Q: What chemical problem does this site pose? The target is a SnoaL-like domain-containing protein from Pseudomonadota, and the binder is a nanobody, numbered sequentially along the chain.
Target sequence: MRGLCYEKLFDNIDRKRMEDFLSFLTEDIKLSIANNPAASGKEEVRTIVGAFWQTINGLKHHIHHVIESDDYVVFESLVTYTRLDQKEVSVPCATIIKLRHELISEWRIYVDASPVFSAA
Starting nanobody: QVQLQESGGGLVQPGGSLRLSCIASGRTDGIVLMGWFRQVPGKERTFVSGILLKSDTTYYVNSVKGRFTISRDRAKNTVYLQMNSLKPEDTAVYYCAALDVKRFLFYWGQGTQVTVSS

Structure prediction before any mutation:
Amino acid sequence: MRGLCYEKLFDNIDRKRMEDFLSFLTEDIKLSIANNPAASGKEEVRTIVGAFWQTINGLKHHIHHVIESDDYVVFESLVTYTRLDQKEVSVPCATIIKLRHELISEWRIYVDASPVFSAA
Amino acid sequence: QVQLQESGGGLVQPGGSLRLSCIASGRTDGIVLMGWFRQVPGKERTFVSGILLKSDTTYYVNSVKGRFTISRDRAKNTVYLQMNSLKPEDTAVYYCAALDVKRFLFYWGQGTQVTVSS
Repeated sequence: MRGLCYEKLFDNIDRKRMEDFLSFLTEDIKLSIANNPAASGKEEVRTIVGAFWQTINGLKHHIHHVIESDDYVVFESLVTYTRLDQKEVSVPCATIIKLRHELISEWRIYVDASPVFSAA
Repeated sequence: QVQLQESGGGLVQPGGSLRLSCIASGRTDGIVLMGWFRQVPGKERTFVSGILLKSDTTYYVNSVKGRFTISRDRAKNTVYLQMNSLKPEDTAVYYCAALDVKRFLFYWGQGTQVTVSS
């Protein structure tokens, strides 16, 4: 039985609790968005995620399905962003994580978040 | 690959003005947002101002509204931050930033120091 609590993980992200979020990750975490290896290690994750969180007024993960296989977990979700202009947009997102000793060592995100920054 | 080159930082007295510039070069076709972050030693970079490249919609944090103006020259791929009525609290390293949202990729400049001191 896995010790990872997905609800707590996404609650920390949705509340922008950076240190609590980082506590779920290994020190050598690899975060990628589609073809982009966006961050390696906790400090790069802090920088990129922290910068992105400041370009939005909020986010909320609505997890539809969780698929677990060996040390991988896949989340099918709808993410609702509150834009800096206060409008809300929702986009589908697929997230793949790989676990090592109950911590996340890989985080791969597949999403088109361009509506968050469109003129409307 | 996008390169960002900042200029315009320096030392200024309280109440003074500075204009920061950031030139973007390289493959800029995926960039949706350009703007400025600032960082005080020992703290995280914090968002200051941004401009959406398609619509020229501008954003400011509350602490700089009315004092700072972000603008751009579309022909030169250049973003400006006019900083007026500067306060000691504005002292920081200012980083130009560009966001390619489809790749979740921030490009950063090298940083330019702004110091507001008598």

A: The site mixes greasy and polar surface. Target residues Ile33, Ala51, Phe52 and Phe117 offer hydrophobic contact, while Asn36, Gln54, Thr55 and Ser114 want hydrogen bonds or a close, neutral neighbour. Charged Arg46, Arg83, Asp85 and Asp112 lie around them. A binder has to bury the first group without stranding the others. The structures and binding effects discussed here are plausible, but they are computed predictions, not measurements.

Q: The first round makes two replacements in the starting design: Leu52Thr in CDR2 and Val101Gly in CDR3. What happens?

A: Computed binding goes up, and both replacements are carried forward. Leu52 touches target Phe117, and Thr52 still does. Val101 lies against Ala113, Ser114 and Phe117; Gly101 gives that up for a backbone-to-backbone hydrogen bond with Ala113. A likely reason is that losing the side chain lets the two backbones come close, though the round cannot separate the two changes.

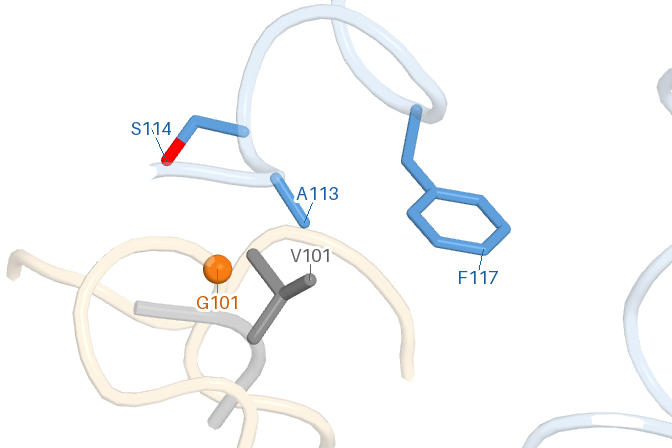
Close-up of Val101Gly, with the old side chain gray, the new one orange, and target residues Ala113, Ser114 and Phe117 blue. In every panel, a dashed line is a polar contact in that particular model; the text counts only contacts that most of the models share.

Q: On that running best, the next round combines Leu33Ile in CDR1 with Gly101Thr. Leu33 touches target Thr55 and Phe117. How does the pair fare?

A: It ranks far worse, so the running best stays. The model does not settle on a trustworthy placement for either new residue, so contacts cannot explain the drop. Thr101 does restore a branched side chain where glycine had its backbone bond to Ala113, which may be part of the trouble.

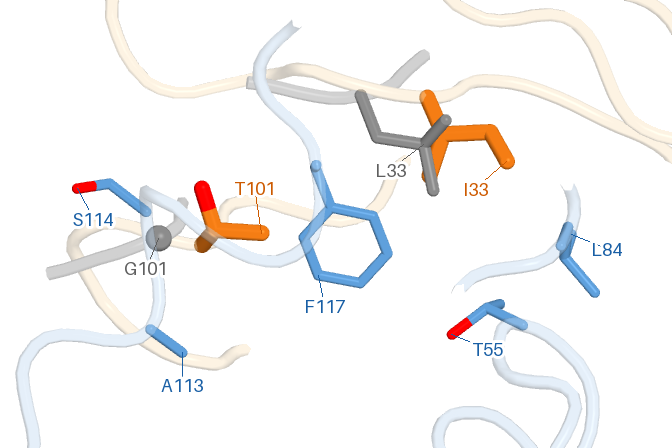
Close-up of Leu33Ile and Gly101Thr, with target residues Thr55, Leu84, Ala113, Ser114 and Phe117.

Q: Now Leu33Ala is paired with Lys54Gly in CDR2, where Lys54 rests against target Ser118. Where does that land?

A: Far below the running best, which is kept. Neither Ala33 nor Gly54 holds a lasting contact with the target, and neighbouring Thr52 loses Phe117 as well. The simplest inference is that two shortened side chains leave too little surface buried.

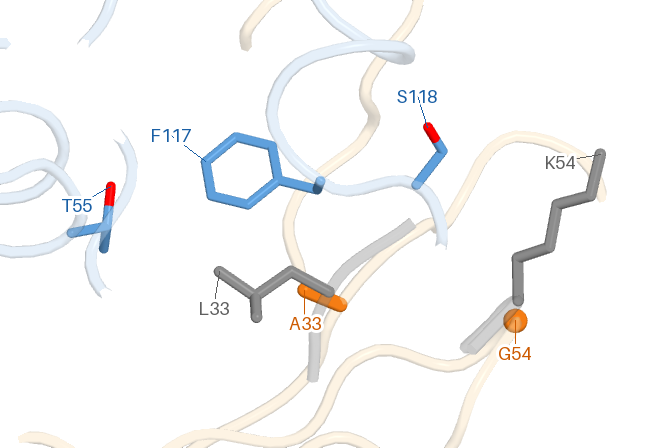
Close-up of Leu33Ala and Lys54Gly, with target residues Thr55, Phe117 and Ser118.

Q: The next round stays in CDR3: Leu105Val, beside target Asn36, and Phe106Ile, against Ala51 and Phe52. Does the prediction change?

A: Yes, the pair is predicted to impair binding strongly, and it is dropped. Both new residues keep their predecessors' target partners, so the loss is not obvious from them. Around them, Leu33 lets go of Phe117, and framework Phe47 loses Thr55 and Leu84. Isoleucine also lacks the flat aromatic face that phenylalanine offers Phe52, which may matter.

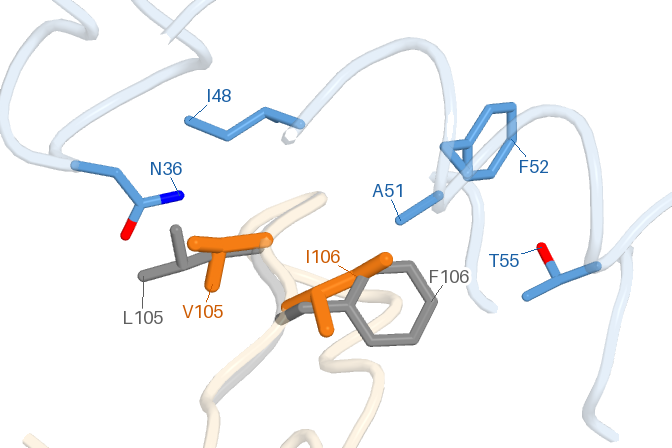
Close-up of Leu105Val and Phe106Ile, with target residues Asn36, Ile48, Ala51, Phe52 and Thr55.

Q: Two more CDR3 replacements follow: Leu99Phe, where leucine meets target Phe52 and Phe117, and Leu105Met, again at Asn36. What is the result?

A: The pair comes out far ahead in the prediction and becomes the running best. Phe99 keeps Phe52 and Phe117 and adds Ala113, while Met105 still sits against Asn36. A broad aromatic ring probably suits this greasy patch better than leucine, but the share owed to Met105 is unknown.

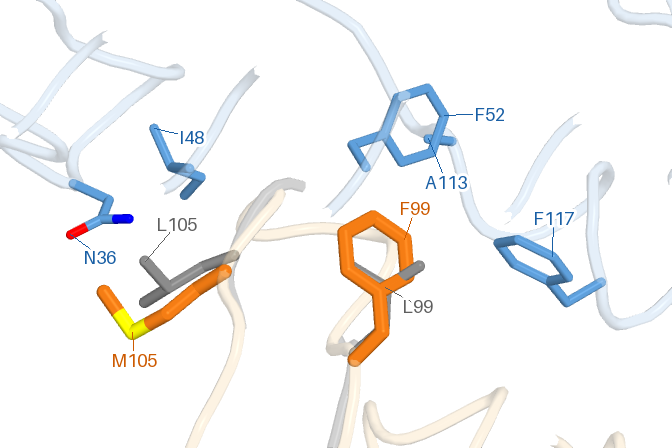
Close-up of Leu99Phe and Leu105Met, with target residues Asn36, Ile48, Phe52, Ala113 and Phe117.

Q: Next come Val32Asn in CDR1 and Gly101Arg in CDR3. Val32 touches target Ser114 and Phe117. What does the model make of them?

A: Computed binding goes down sharply, and the running best is unchanged. Neither new residue is placed with confidence, so the structure gives no direct explanation. The chemistry suggests one: asparagine puts a polar group beside Phe117, and arginine brings bulk and charge to the glycine's place.

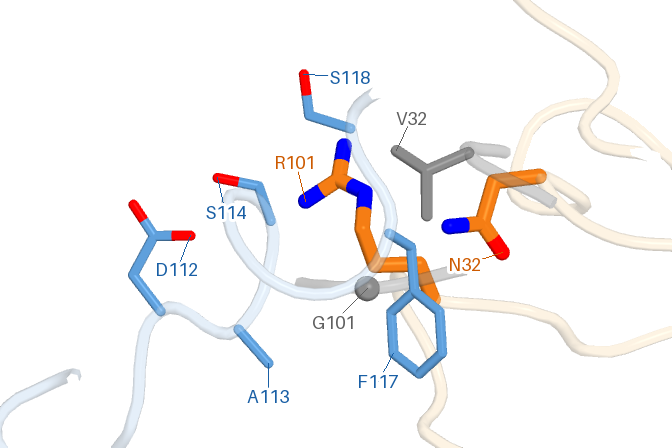
Close-up of Val32Asn and Gly101Arg, with target residues Asp112, Ala113, Ser114, Phe117 and Ser118.

Q: This round tries Ser55Pro in CDR2, where serine has no lasting target contact, together with Phe99Ala. How does it compare?

A: It scores far below the running best and is set aside. The model is unsure where both residues go. Still, alanine is too small to replace the ring that Phe99 lays against Phe52, Ala113 and Phe117, a plausible cause. What Pro55 contributes cannot be told.

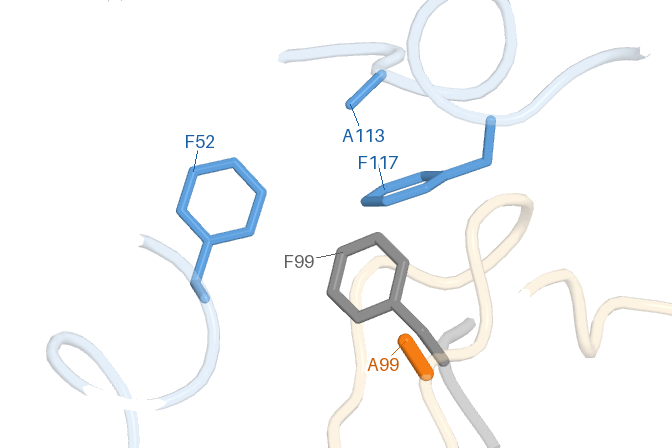
Close-up of Phe99Ala, with target residues Phe52, Ala113 and Phe117.

Q: Position 99 is changed again, as Phe99Ile, along with Arg103Lys. Arg103 makes a backbone hydrogen bond to target Asn36. What follows?

A: The variant ranks much worse, so Phe99 and Arg103 remain. Ile99 holds Phe117 and picks up Thr55, but loses Phe52 and Ala113. Lys103 keeps the backbone bond to Asn36. The smaller, non-aromatic side chain at 99 is therefore the likelier weakness, though the round does not isolate it.

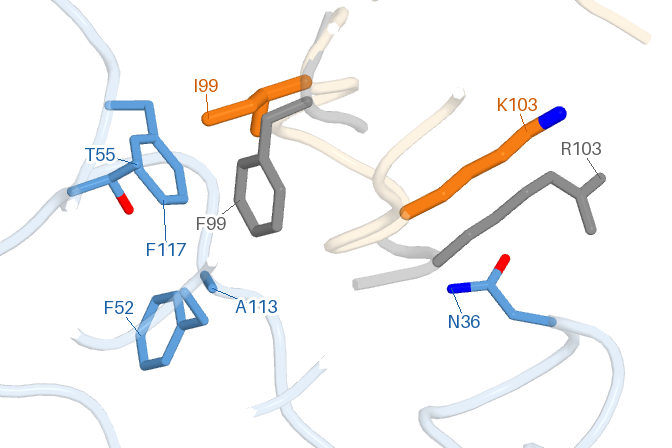
Close-up of Phe99Ile and Arg103Lys, with target residues Asn36, Phe52, Thr55, Ala113 and Phe117.

Q: Next, Ser55Glu in CDR2 is joined with Arg103Leu in CDR3. What does the prediction say?

A: The pair is predicted to improve binding and becomes the running best. Ser55 had no lasting contact; Glu55 forms a salt bridge with target Arg83, lies against Ser118 and Ala119, and hydrogen-bonds to the backbone of Ala119. Leu103 keeps the backbone bond to Asn36 and adds side-chain contact there. Opposite charges meeting at Arg83 offer a natural reason, but Leu103 may contribute too.

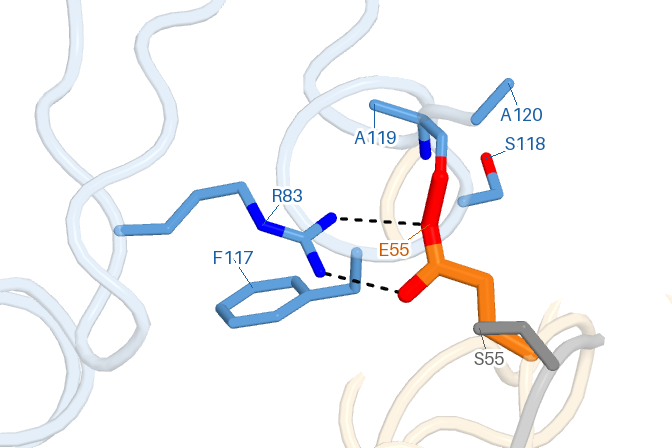
Close-up of Ser55Glu, with target residues Arg83, Phe117, Ser118, Ala119 and Ala120.

Q: On this design, Phe104Ser is tried with Met105Val. Phe104 reaches target Ile33, Ile48, Phe52 and Ala113. Where does the pair rank?

A: It ranks worse than the running best, which stands. Ser104 only grazes Ile33, Val111 and Ala113, and Val105 has just a light touch on Asn36. The Glu55 salt bridge to Arg83 disappears as well. Swapping a large greasy ring for a small polar group probably leaves the hydrophobic pocket underfilled.

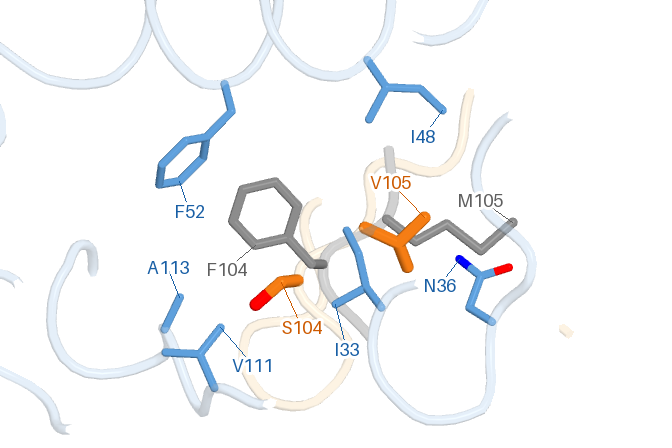
Close-up of Phe104Ser and Met105Val, with target residues Ile33, Asn36, Ile48, Phe52, Val111 and Ala113.

Q: Then Leu33Phe in CDR1 and Tyr59Asn in CDR2. Tyr59 hydrogen-bonds to target Arg83 and touches Leu84 and Asp85. What is the effect?

A: Computed binding goes down, and neither is kept. The whole pose shifts: Phe33 trades Phe117 for Gln54 and Leu84, and Asn59 has only weak contact with Gln54 and Leu84. The framework backbone bonds from Arg45 and Phe47 to Gln54 are lost. A larger side chain at 33 and a smaller one at 59 may together upset the fit.

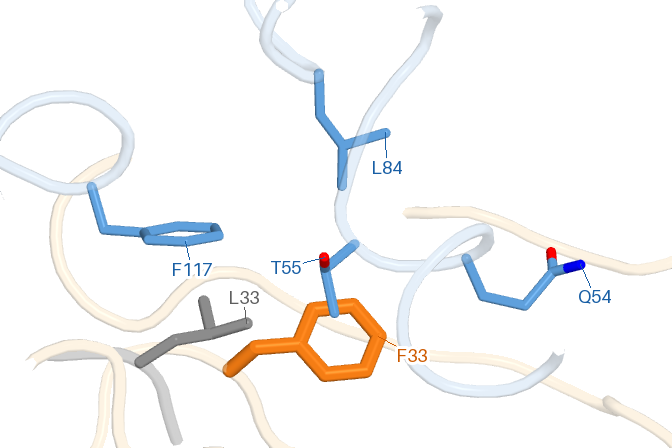
Close-up of Leu33Phe, with target residues Gln54, Thr55, Leu84 and Phe117.

Q: The following round pairs Leu103Phe with Phe106Val, both in CDR3. How do they do?

A: They come out far behind in the prediction, so the running best holds. Phe103 spreads over Ala34, Asn35 and Asn36 but loses the backbone bond to Asn36. Val106 makes only slight contact with Ile48 and Ala51, and Phe52 is left without it. Too much bulk at one position and too little at the other is a reasonable reading.

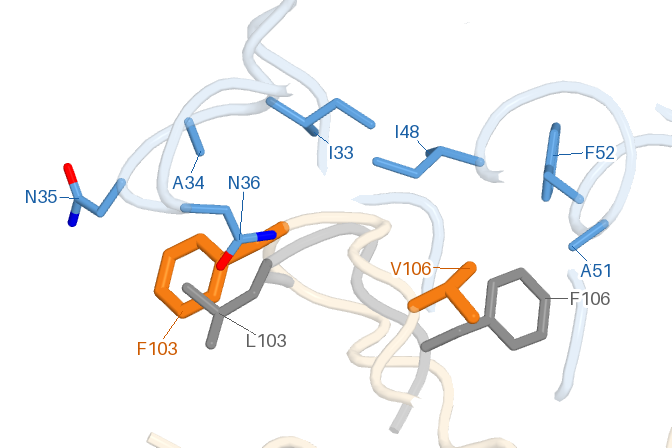
Close-up of Leu103Phe and Phe106Val, with target residues Ile33, Ala34, Asn35, Asn36, Ile48, Ala51 and Phe52.

Q: What about Gly101Arg again, now with Leu103Gln?

A: Far below the running best again, and discarded. Arg101 does find a hydrogen bond to Ser114, but the backbone pairing with Ala113 is gone. Gln103 still hydrogen-bonds to Asn36, though no longer through its backbone. Val32, Leu33 and Lys54 each lose a contact, perhaps because the long arginine needs room that the glycine left free.

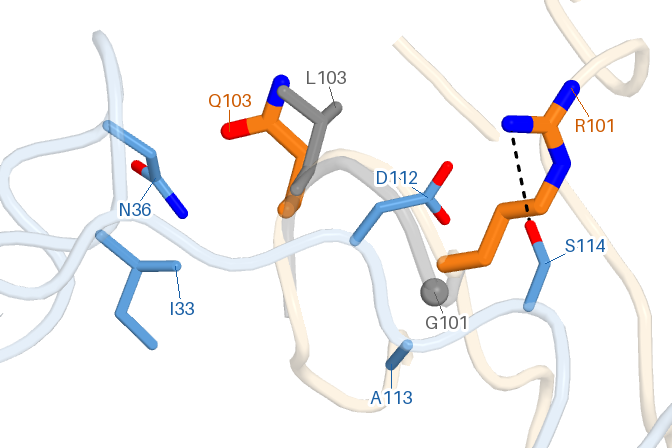
Close-up of Gly101Arg and Leu103Gln, with target residues Ile33, Asn36, Asp112, Ala113 and Ser114.

Q: Leu33Ile returns, this time beside Thr52Val in CDR2. Does the new partner matter?

A: The pair is predicted to impair binding badly, and the running best stays. No reliable placement emerges for either residue, so the contacts leave the result unexplained. Both changes are modest in size, which makes the large drop a caution rather than a clear lesson.

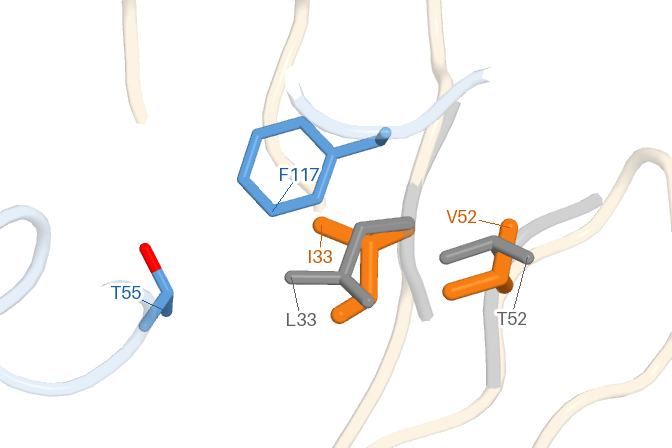
Close-up of Leu33Ile and Thr52Val, with target residues Thr55 and Phe117.

Q: Now Tyr59Lys in CDR2 and Gly101Phe in CDR3. What is the outcome?

A: A much worse rank, with nothing carried forward. Lys59 gains hydrogen bonds to Asn57 and the backbone of Ile56, but loses the one to Arg83 and lies near target Lys16, a like charge. Phe101 rests on Ser114 and Phe117 without the backbone bond to Ala113. Repulsion between positive charges may count against Lys59.

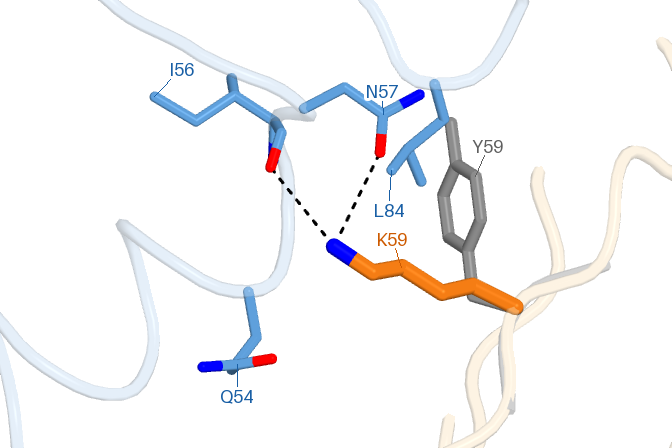
Close-up of Tyr59Lys, with the old binder laid onto the new pose and target residues Gln54, Ile56, Asn57 and Leu84.

Q: Next, Gly101Pro goes in with Phe104Tyr. Where does that leave the design?

A: Well below the running best, which is retained. Pro101 touches Ala113 and Ser114 but has no backbone bond to Ala113. Tyr104 keeps Phe52, Ile33 and Ala113, and adds a hydrogen bond to Tyr81, yet loses Ile48. The salt bridge from Glu55 to Arg83 goes too. Proline's lack of a backbone N–H is one possible handicap.

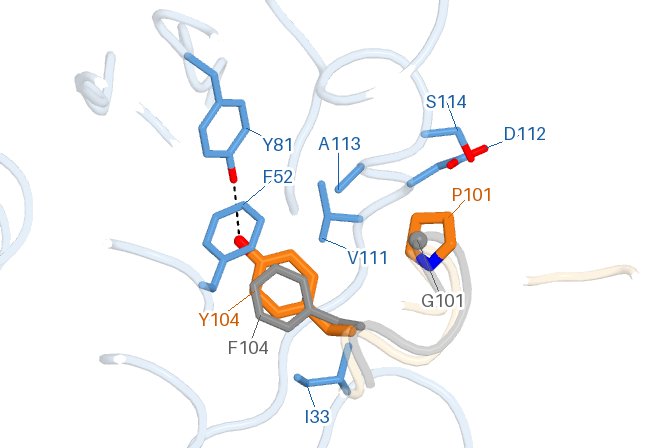
Close-up of Gly101Pro and Phe104Tyr, with target residues Ile33, Phe52, Tyr81, Val111, Asp112, Ala113 and Ser114.

Q: And Leu33Phe once more, now with Tyr59Glu?

A: It scores far below the running best and is rejected. Phe33 keeps Thr55 and Phe117 this time. Glu59 touches only Leu84, losing the tyrosine's hydrogen bond to Arg83 and its contact with Asp85. Glu55 also ends up close to Asp85, so added negative charge near that residue is a plausible cost.

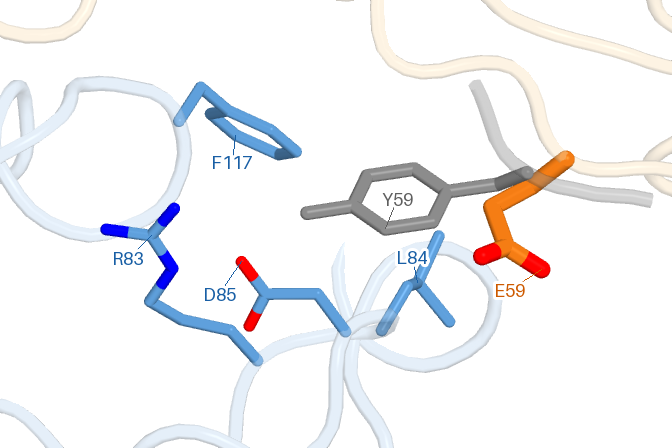
Close-up of Tyr59Glu, with target residues Arg83, Leu84, Asp85 and Phe117.

Q: Which design is best after that last round?

A: The one carrying Leu52Thr, Ser55Glu, Leu99Phe, Val101Gly, Arg103Leu and Leu105Met. It ranks far better than the start, and its interface is modelled with confidence.
Final nanobody: QVQLQESGGGLVQPGGSLRLSCIASGRTDGIVLMGWFRQVPGKERTFVSGITLKEDTTYYVNSVKGRFTISRDRAKNTVYLQMNSLKPEDTAVYYCAAFDGKLFMFYWGQGTQVTVSS

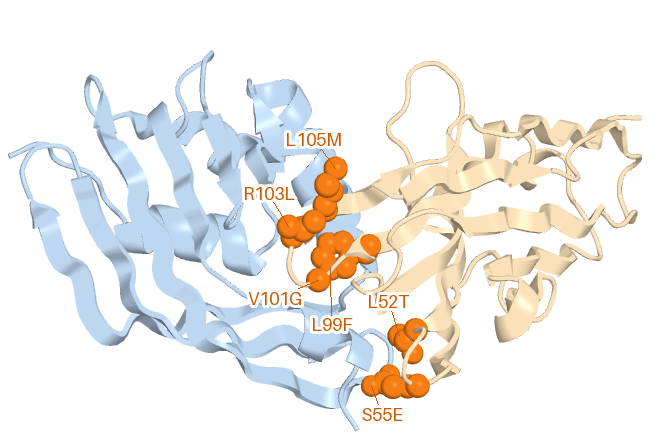
The whole final complex, with the target pale blue, the binder pale orange, and the side chains that differ from the start shown as orange spheres.

Q: So what does this target want from a binder?

A: The predictions favor aromatic side chains in CDR3. Phe99 covers Phe52, Ala113 and Phe117, and alanine or isoleucine there falls behind. Phe104 and Phe106 fill the neighbouring greasy surface, and every substitute tried for them loses ground.

Position 101 favors glycine, whose backbone pairs with Ala113. Threonine, arginine, phenylalanine and proline all sit in variants that rank far worse, always with a second change. At 103, leucine beside Asn36 is in the best design, while lysine, phenylalanine and glutamine appear only in losing pairs.

In CDR1, Leu33 is best left alone: isoleucine, alanine and phenylalanine all come out behind. In CDR2, a negative charge at 55 suits Arg83, and Tyr59 serves both Arg83 and Leu84 better than asparagine, lysine or glutamate.

What to avoid, then, is a side chain at 101, shrinking the CDR3 aromatics, and charge at 59. Since every round changes two residues, these remain patterns in the predictions, not proof for any single replacement.